Substitutions in a minibinder against an ABM domain-containing protein

The target is an ABM domain-containing protein from unclassified candidate division NC10.

Target sequence: MTEPLTVIARARAKPGKESALEAALQALLLPTHQEPGCLFYALHRCNDIPGQFVTYERWASREALDAHLASVHVQALLSKLDALLAEPPEIVTYSVVSGGLPEKMRIG

Starting binder: MMRVYIFKDGRHVIVFVIIRSEDHVDIYVIRLRYDENGRVVDAKVTLFRIGKDGTIEESEATIEELRELLRLAEEAGNPELARYLREAIEKLTQ

This is the structural model for those sequences.
Amino acid sequence: MTEPLTVIARARAKPGKESALEAALQALLLPTHQEPGCLFYALHRCNDIPGQFVTYERWASREALDAHLASVHVQALLSKLDALLAEPPEIVTYSVVSGGLPEKMRIG
Amino acid sequence: MMRVYIFKDGRHVIVFVIIRSEDHVDIYVIRLRYDENGRVVDAKVTLFRIGKDGTIEESEATIEELRELLRLAEEAGNPELARYLREAIEKLTQ
């Protein structure tokens, strides 16, 4: 049995590359949403740090996340990142801690 | 010309090796899974070739390609990448 995973991925643009990074990250949204293992995937712009973004993500399983990271649309993004990022991206996984009201633990 | 991103999560490691050439970008996606003793129990390496026109070709990396990538990792002085490549090659040639 597989367990859902939460991922928070952070990226920060080089000065002057903020809009280009946003556009590149935005281009991942639809292809990622079409993956059968994608439960939630949303790009957020940081309010206080220009050019910093996070994606808040839910994946059906580790296997679903692995398929995403090996997908063609992620590779297309990676091929562009050297020119766009001020620092290496950060990707961290989390497990949901149980409890509370299920409808308040769903995203969307 | 070589960019390496390493993502570790528990006993899973995914390494992206990005090699930019004049007319394409090659990305190796190295996936390793370890047991509790640190031995590799699963390895898969996929090669993506991304052309200037945005076309993407996907294939399983050959052992010959992995050995060349290992040589490049050693030449670049990247011992962490070299270790992952040696582990992947060893597992895939069992």
């Amino acid at each position: 049995m597989t367990e859902p995973l939460t991922v928070i991925a952070r990226a920060r643009a080089k000065p002057g590359k903020e809009s280009a990074l946003e556009a590149a990250l935005q281009a991942l949204l639809l292809p990622t949403h079409q993956e059968p293992g994608c439960l939630f995937y949303a790009l957020h712009r940081c309010n206080d740090i220009p050019g910093q973004f996070v994606t808040y993500e839910r994946w059906a399983s580790r296997e679903a996340l692995d398929a995403h990271l090996a997908s063609v649309h992620v590779q297309a993004l990676l091929s562009k990142l050297d020119a766009l990022l001020a620092e290496p991206p950060e990707i961290v996984t989390y497990s949901v801690v149980s409890g509370g009201l299920p409808e308040k633990m769903r995203i969307g | 010309m070589m960019r390496v991103y390493i993502f570790k999560d528990g006993r899973h490691v995914i390494v992206f090796v990005i090699i930019r050439s004049e007319d394409h970008v090659d990305i190796y996606v190295i996936r390793l899974r370890y047991d509790e003793n640190g031995r590799v129990v699963d390895a898969k390496v996929t090669l993506f070739r991304i052309g200037k026109d945005g076309t993407i070709e996907e294939s399983e990396a050959t052992i010959e390609e992995l050995r060349e990538l290992l040589r490049l990792a050693e030449e670049a002085g990247n011992p962490e990448l070299a270790r992952y490549l040696r582990e992947a090659i060893e597992k895939l040639t069992q």

Every structure and effect on binding described here is predicted by computation, not measured.

H12G+F16W, made in the starting design, is predicted to diminish binding sharply. On the binder's second strand, His12 rests against target Arg62, and Phe16 against target Leu69 and Leu78. The variant has no reliable placement on the target. Glycine removes a side chain and tryptophan may crowd the leucines, so either could be responsible. The starting design remains the parent.

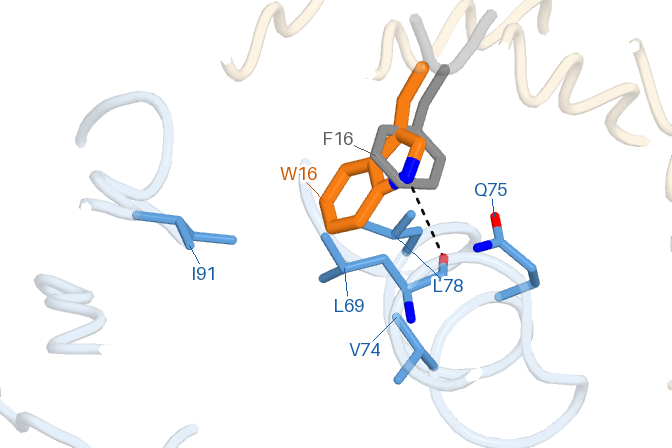
F16W with target Leu69, Gln75 and Leu78, showing the old side chain in gray, the new one in orange and target residues in blue. These views use one predicted model apiece and draw its polar contacts as dashes; a bond that most other predictions lack is treated as absent in the text.

With F16W+R49I, the modelled interaction also gets far weaker. Binder Arg49, on strand four, has no lasting contact to lose, so suspicion falls on the larger ring beside the target's leucines. Tryptophan is not tested alone, however, and the pair is dropped.

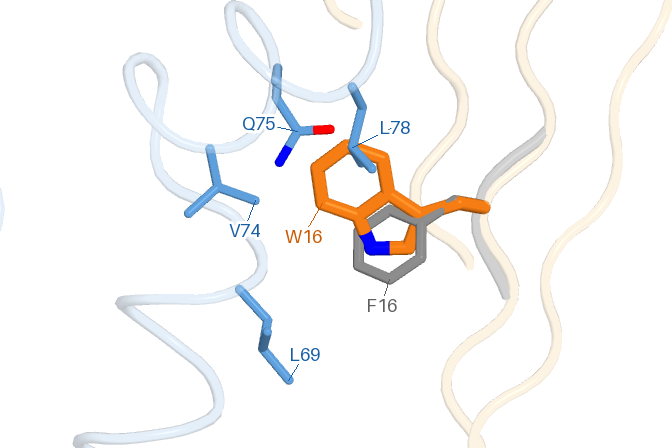
F16W superimposed on the parent's pose, near target Leu69, Val74, Gln75 and Leu78.

R3Q+F16H is expected to be a much weaker binder and is discarded. Glutamine cannot keep the salt bridge from Arg3, on the binder's first strand, to target Asp82. Histidine is more polar than phenylalanine and probably suits the leucine patch less well.

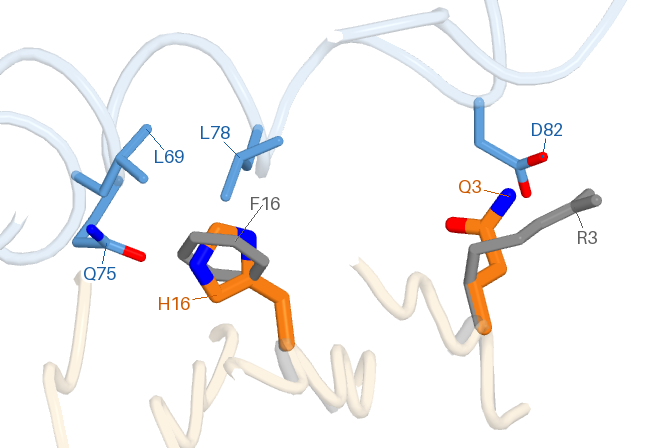
R3Q+F16H overlaid on the parent's pose, with target Leu69, Leu78 and Asp82.

Predicted binding falls steeply with I18F+R31F, so the parent stands. Binder Ile18 on strand two contacts target Leu78, while Arg31 on strand three only grazes target Asp66 and Ala70. Rigid rings may fit poorly against the helical surface, though no dependable complex emerges to confirm this.

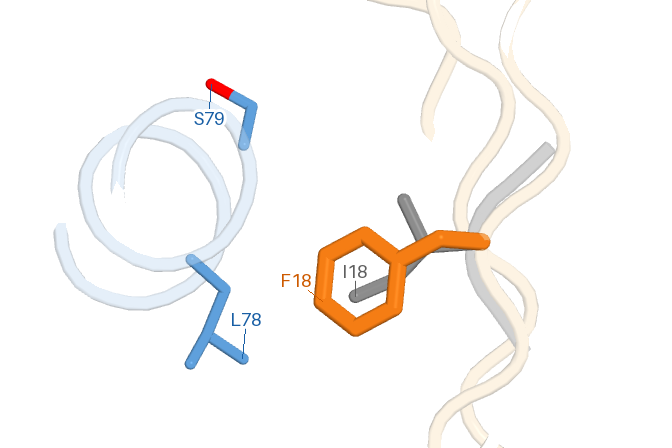
I18F beside target Leu78 and Ser79.

D9T+I56F greatly weakens the modelled interaction and is set aside. Binder Asp9, on strand one, forms a salt bridge with target Arg62 and a hydrogen bond to target Thr93, and threonine gives up its charge. On strand five, phenylalanine may be too bulky where Ile56 meets target Val72.

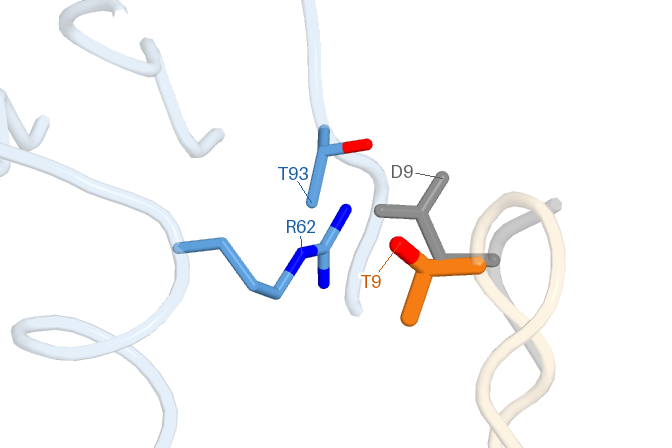
D9T placed on the parent's pose, with target Arg62 and Thr93.

I50V+I56V leaves predicted binding essentially unchanged. Binder position 50, on strand four, trades contact with target Gln75 for Ser79, and Val56 still reaches target Val72. Slightly smaller hydrophobic side chains appear adequate, but the pair is not adopted.

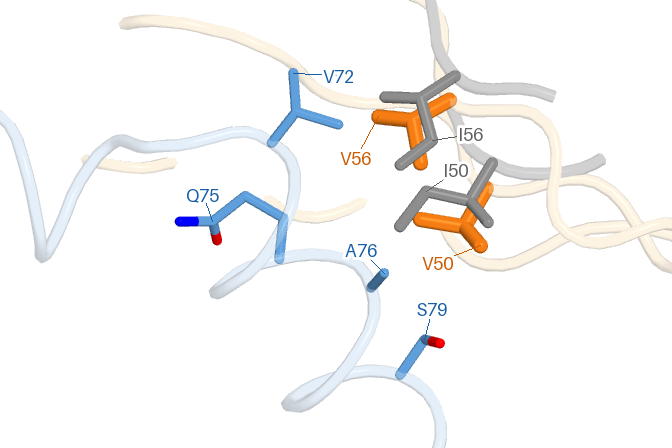
I50V+I56V facing target Val72, Gln75, Ala76 and Ser79.

I18Q+R31P is expected to bind about as well as the parent, which is retained. Binder Gln18 replaces packing against target Leu78 with a hydrogen bond to target Asp82, and Pro31 makes no consistent contact. Elsewhere, binder Arg3 and Val29 gain packing with target Asp82 and Gln75, respectively, while binder Tyr5 loses target Pro88. These gains and losses may cancel.

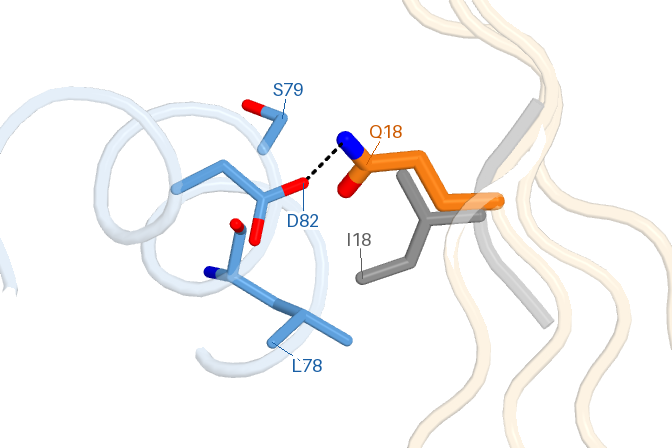
I18Q with target Leu78, Ser79 and Asp82.

For F7N+I27Y, the modelled interaction gets much weaker, and neither substitution is kept. Binder Phe7 on strand one covers target Ile91, a hydrophobic contact that small, polar asparagine is unlikely to maintain. Ile27 on strand three nestles against target Gln75, Leu78 and Ser79, where tyrosine may lack room.

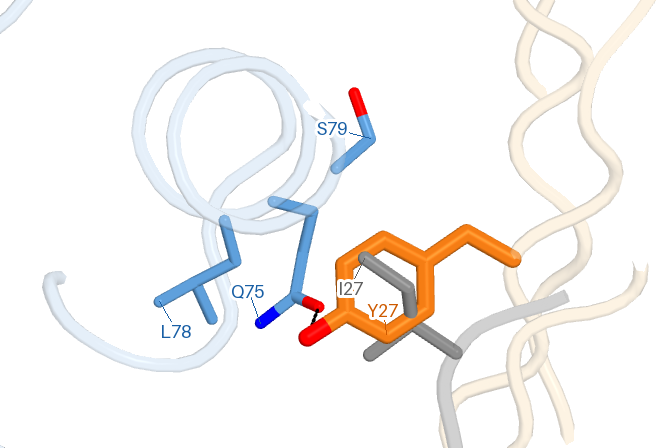
I27Y next to target Gln75, Leu78 and Ser79.

I27T+I50T is predicted to diminish binding severely and is rejected. Both binder isoleucines lie against the target helix around Gln75. Threonine retains their branching but is shorter and carries a hydroxyl, so lost nonpolar surface is a plausible cause.

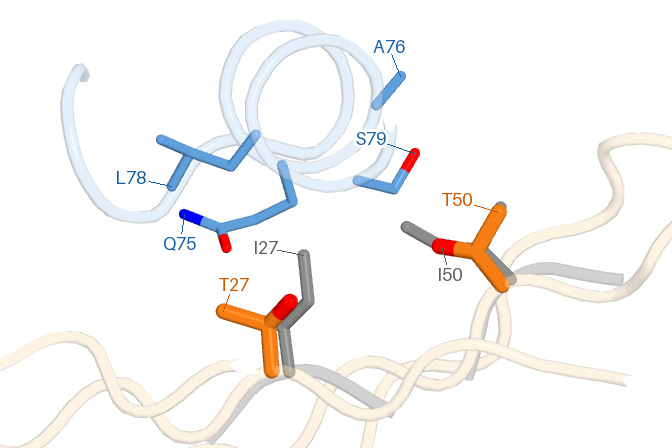
I27T+I50T alongside target Gln75, Ala76, Leu78 and Ser79.

A far weaker binder is expected from F7V+I56K, leaving the parent in place. Valine may fall short of target Ile91, and lysine brings a charge next to the target's nonpolar Val72. The pairing cannot separate these effects.

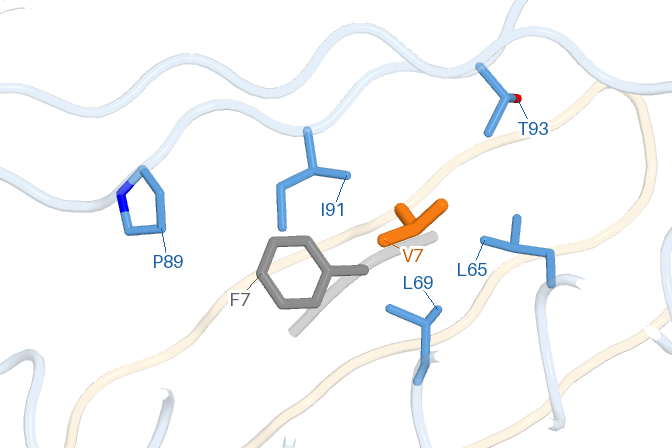
F7V among target Leu69, Pro89 and Ile91.

D9Q+I27L brings a large loss of predicted binding and is dropped. Neutral glutamine forfeits the salt bridge to target Arg62, as threonine did. Leucine preserves hydrophobicity at binder position 27, but its different branching could also disturb the fit against the target helix.

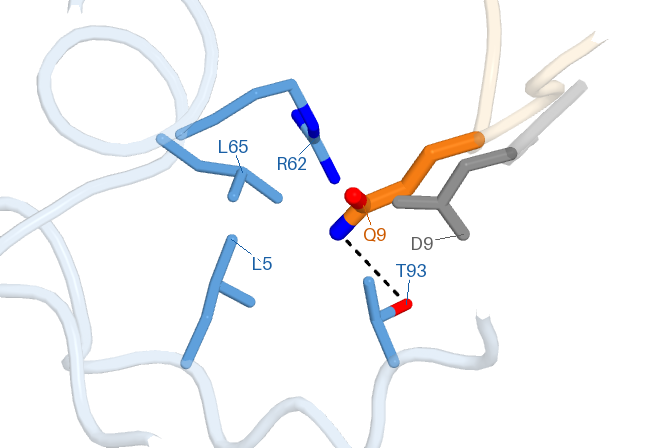
D9Q near target Arg62, Leu65 and Thr93.

The modelled interaction weakens drastically with I14L+V25H, which is not kept. Binder Ile14 on strand two touches target Asp66 and Leu69, and Val25 on strand three touches target Ser79. A reshaped side chain or a larger polar ring may upset this packing, but the variant's position is too uncertain to tell.

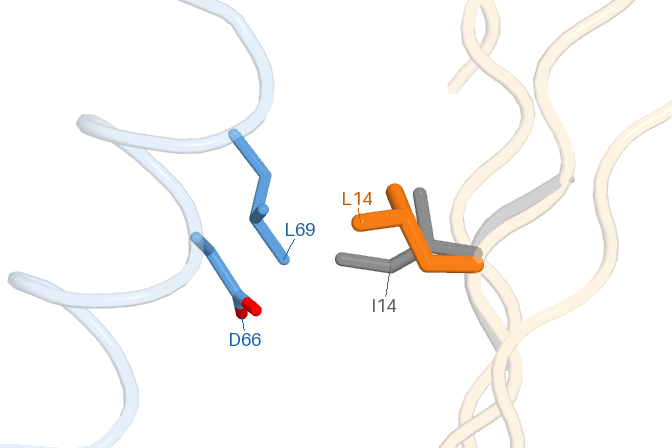
I14L opposite target Asp66 and Leu69.

R20L+E58L is also predicted to bind far more weakly, and the parent stays. Binder Arg20 on strand two donates a hydrogen bond to the backbone of target Ser79, which a leucine side chain cannot do. Glu58 on strand five merely brushes target Val72, so the lost bond is the likelier, though unproven, cause.

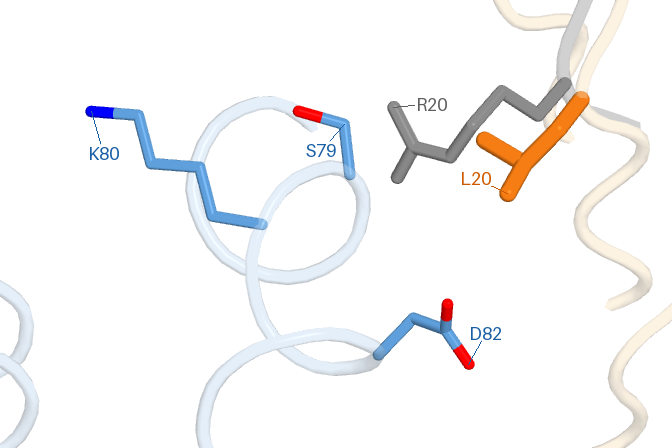
R20L with target Ser79, Lys80 and Asp82.

F7A+F48W sharply diminishes predicted binding and is discarded. Alanine removes the ring that covers target Ile91. Binder Phe48, on strand four, sits against target Val72 and Gln75, where tryptophan may be too large.

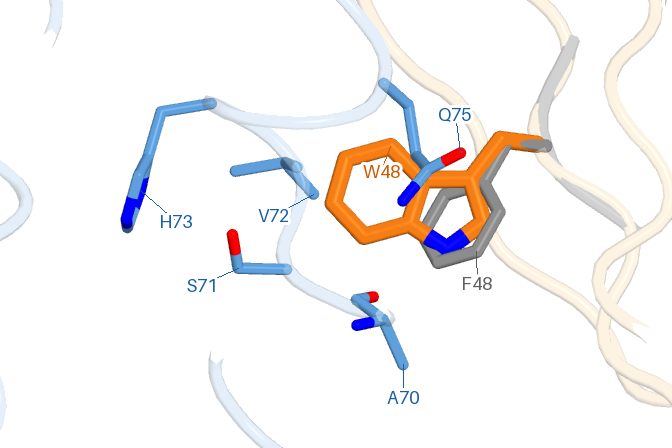
F48W superimposed on the parent's pose, near target Ala70, Val72 and Gln75.

R3V+F7Y is expected to be a weaker binder, though the loss is less severe. Binder Tyr7 keeps target Ile91 and adds Leu69. Val3 touches target Asp82 without pairing with its charge, and binder Arg20 takes up a salt bridge there instead. That bridge may be a poorer substitute, or the tyrosine hydroxyl may be costly to bury. The parent is unchanged.

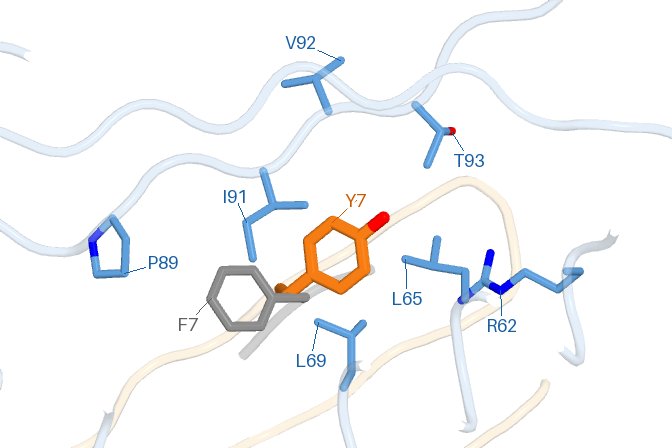
F7Y surrounded by target Leu65, Leu69, Pro89 and Ile91.

R31I+R49I is predicted to boost binding and becomes the parent. Binder Ile31 settles against target Asp66, which arginine only skimmed, and binder Phe7 gains contact with target Pro89 and Glu90. Position 49 still has no stable contact with the target. Isoleucine favors strands and might steady the binder's sheet at either site, so neither substitution can be credited alone.

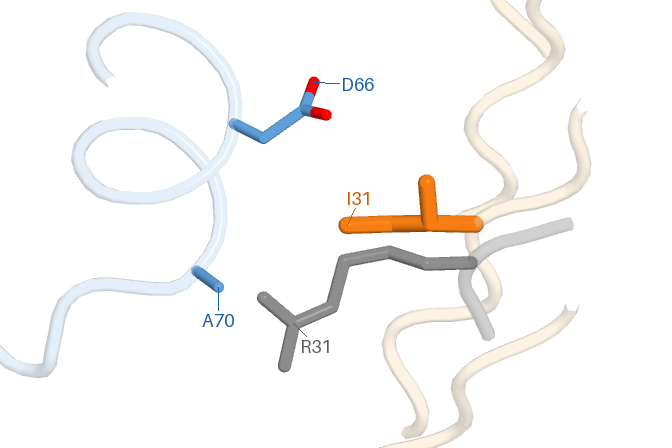
R31I beside target Asp66 and Ala70.

When I18L+I50V is added to this parent, the modelled interaction gets stronger again, and both are kept. Binder Leu18 packs against target Leu78, which Ile18 scarcely reaches in this parent. Binder Val50 keeps target Ser79 but loses Gln75, and binder Ile27 loses target Leu78. Since I50V made little difference alongside I56V, leucine may be the main contributor, but it is not isolated.

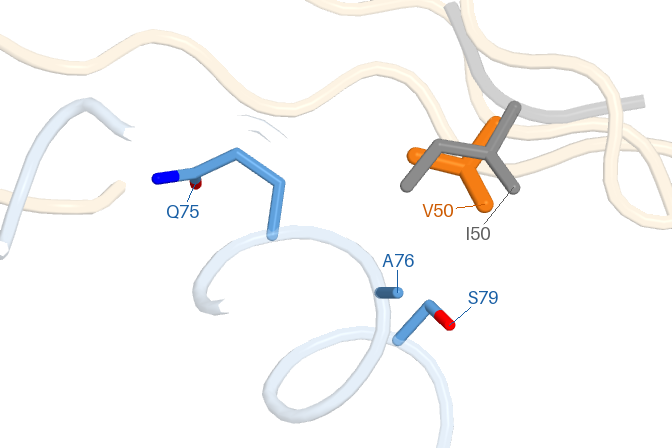
I50V with target Gln75, Ala76 and Ser79.

The best design overall carries I18L+R31I+R49I+I50V and is expected to be a stronger binder than the start.

Final binder: MMRVYIFKDGRHVIVFVLIRSEDHVDIYVIILRYDENGRVVDAKVTLFIVGKDGTIEESEATIEELRELLRLAEEAGNPELARYLREAIEKLTQ

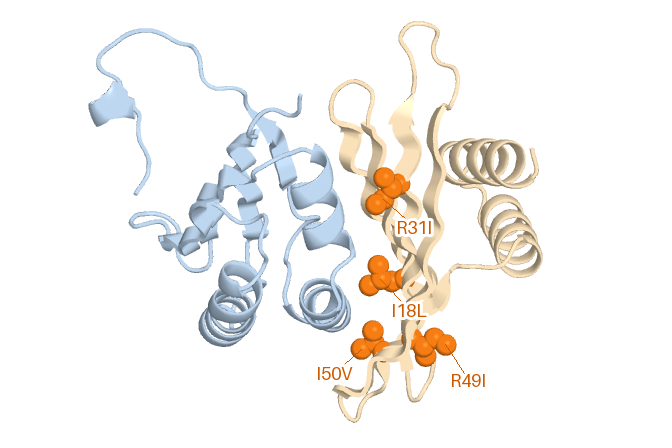
The final complex, with the target in pale blue, the binder in pale orange and the side chains that differ from the start as orange spheres.

Against this target, the predictions favor a sheet with a closely fitted hydrophobic center. Binder Phe7 covers target Pro89, Glu90 and Ile91, while binder Ile14, Phe16 and Leu18 meet the patch formed by target Leu69 and Leu78. Branched aliphatic residues at binder positions 25, 27, 29, 31, 50 and 56, together with Phe48, line the target's helical surface. Around this center, the favored designs keep their polar partners: binder Arg3 and Tyr5 with target Asp82, binder Asp9 with target Arg62 and Thr93, binder His12 with target Arg62, and binder Arg20 with the backbone of target Ser79.

Binder positions 18, 31, 49 and 50 offer the most room for adjustment, and position 56 accepts valine. The predictions argue against adding bulky rings to the packed face, shrinking Phe7, making positions 16 or 27 polar, or removing the charged anchors. Even isoleucine-to-leucine swaps at 14 and 27 deserve caution. Because every variant combines two substitutions, these preferences for single positions remain inferences.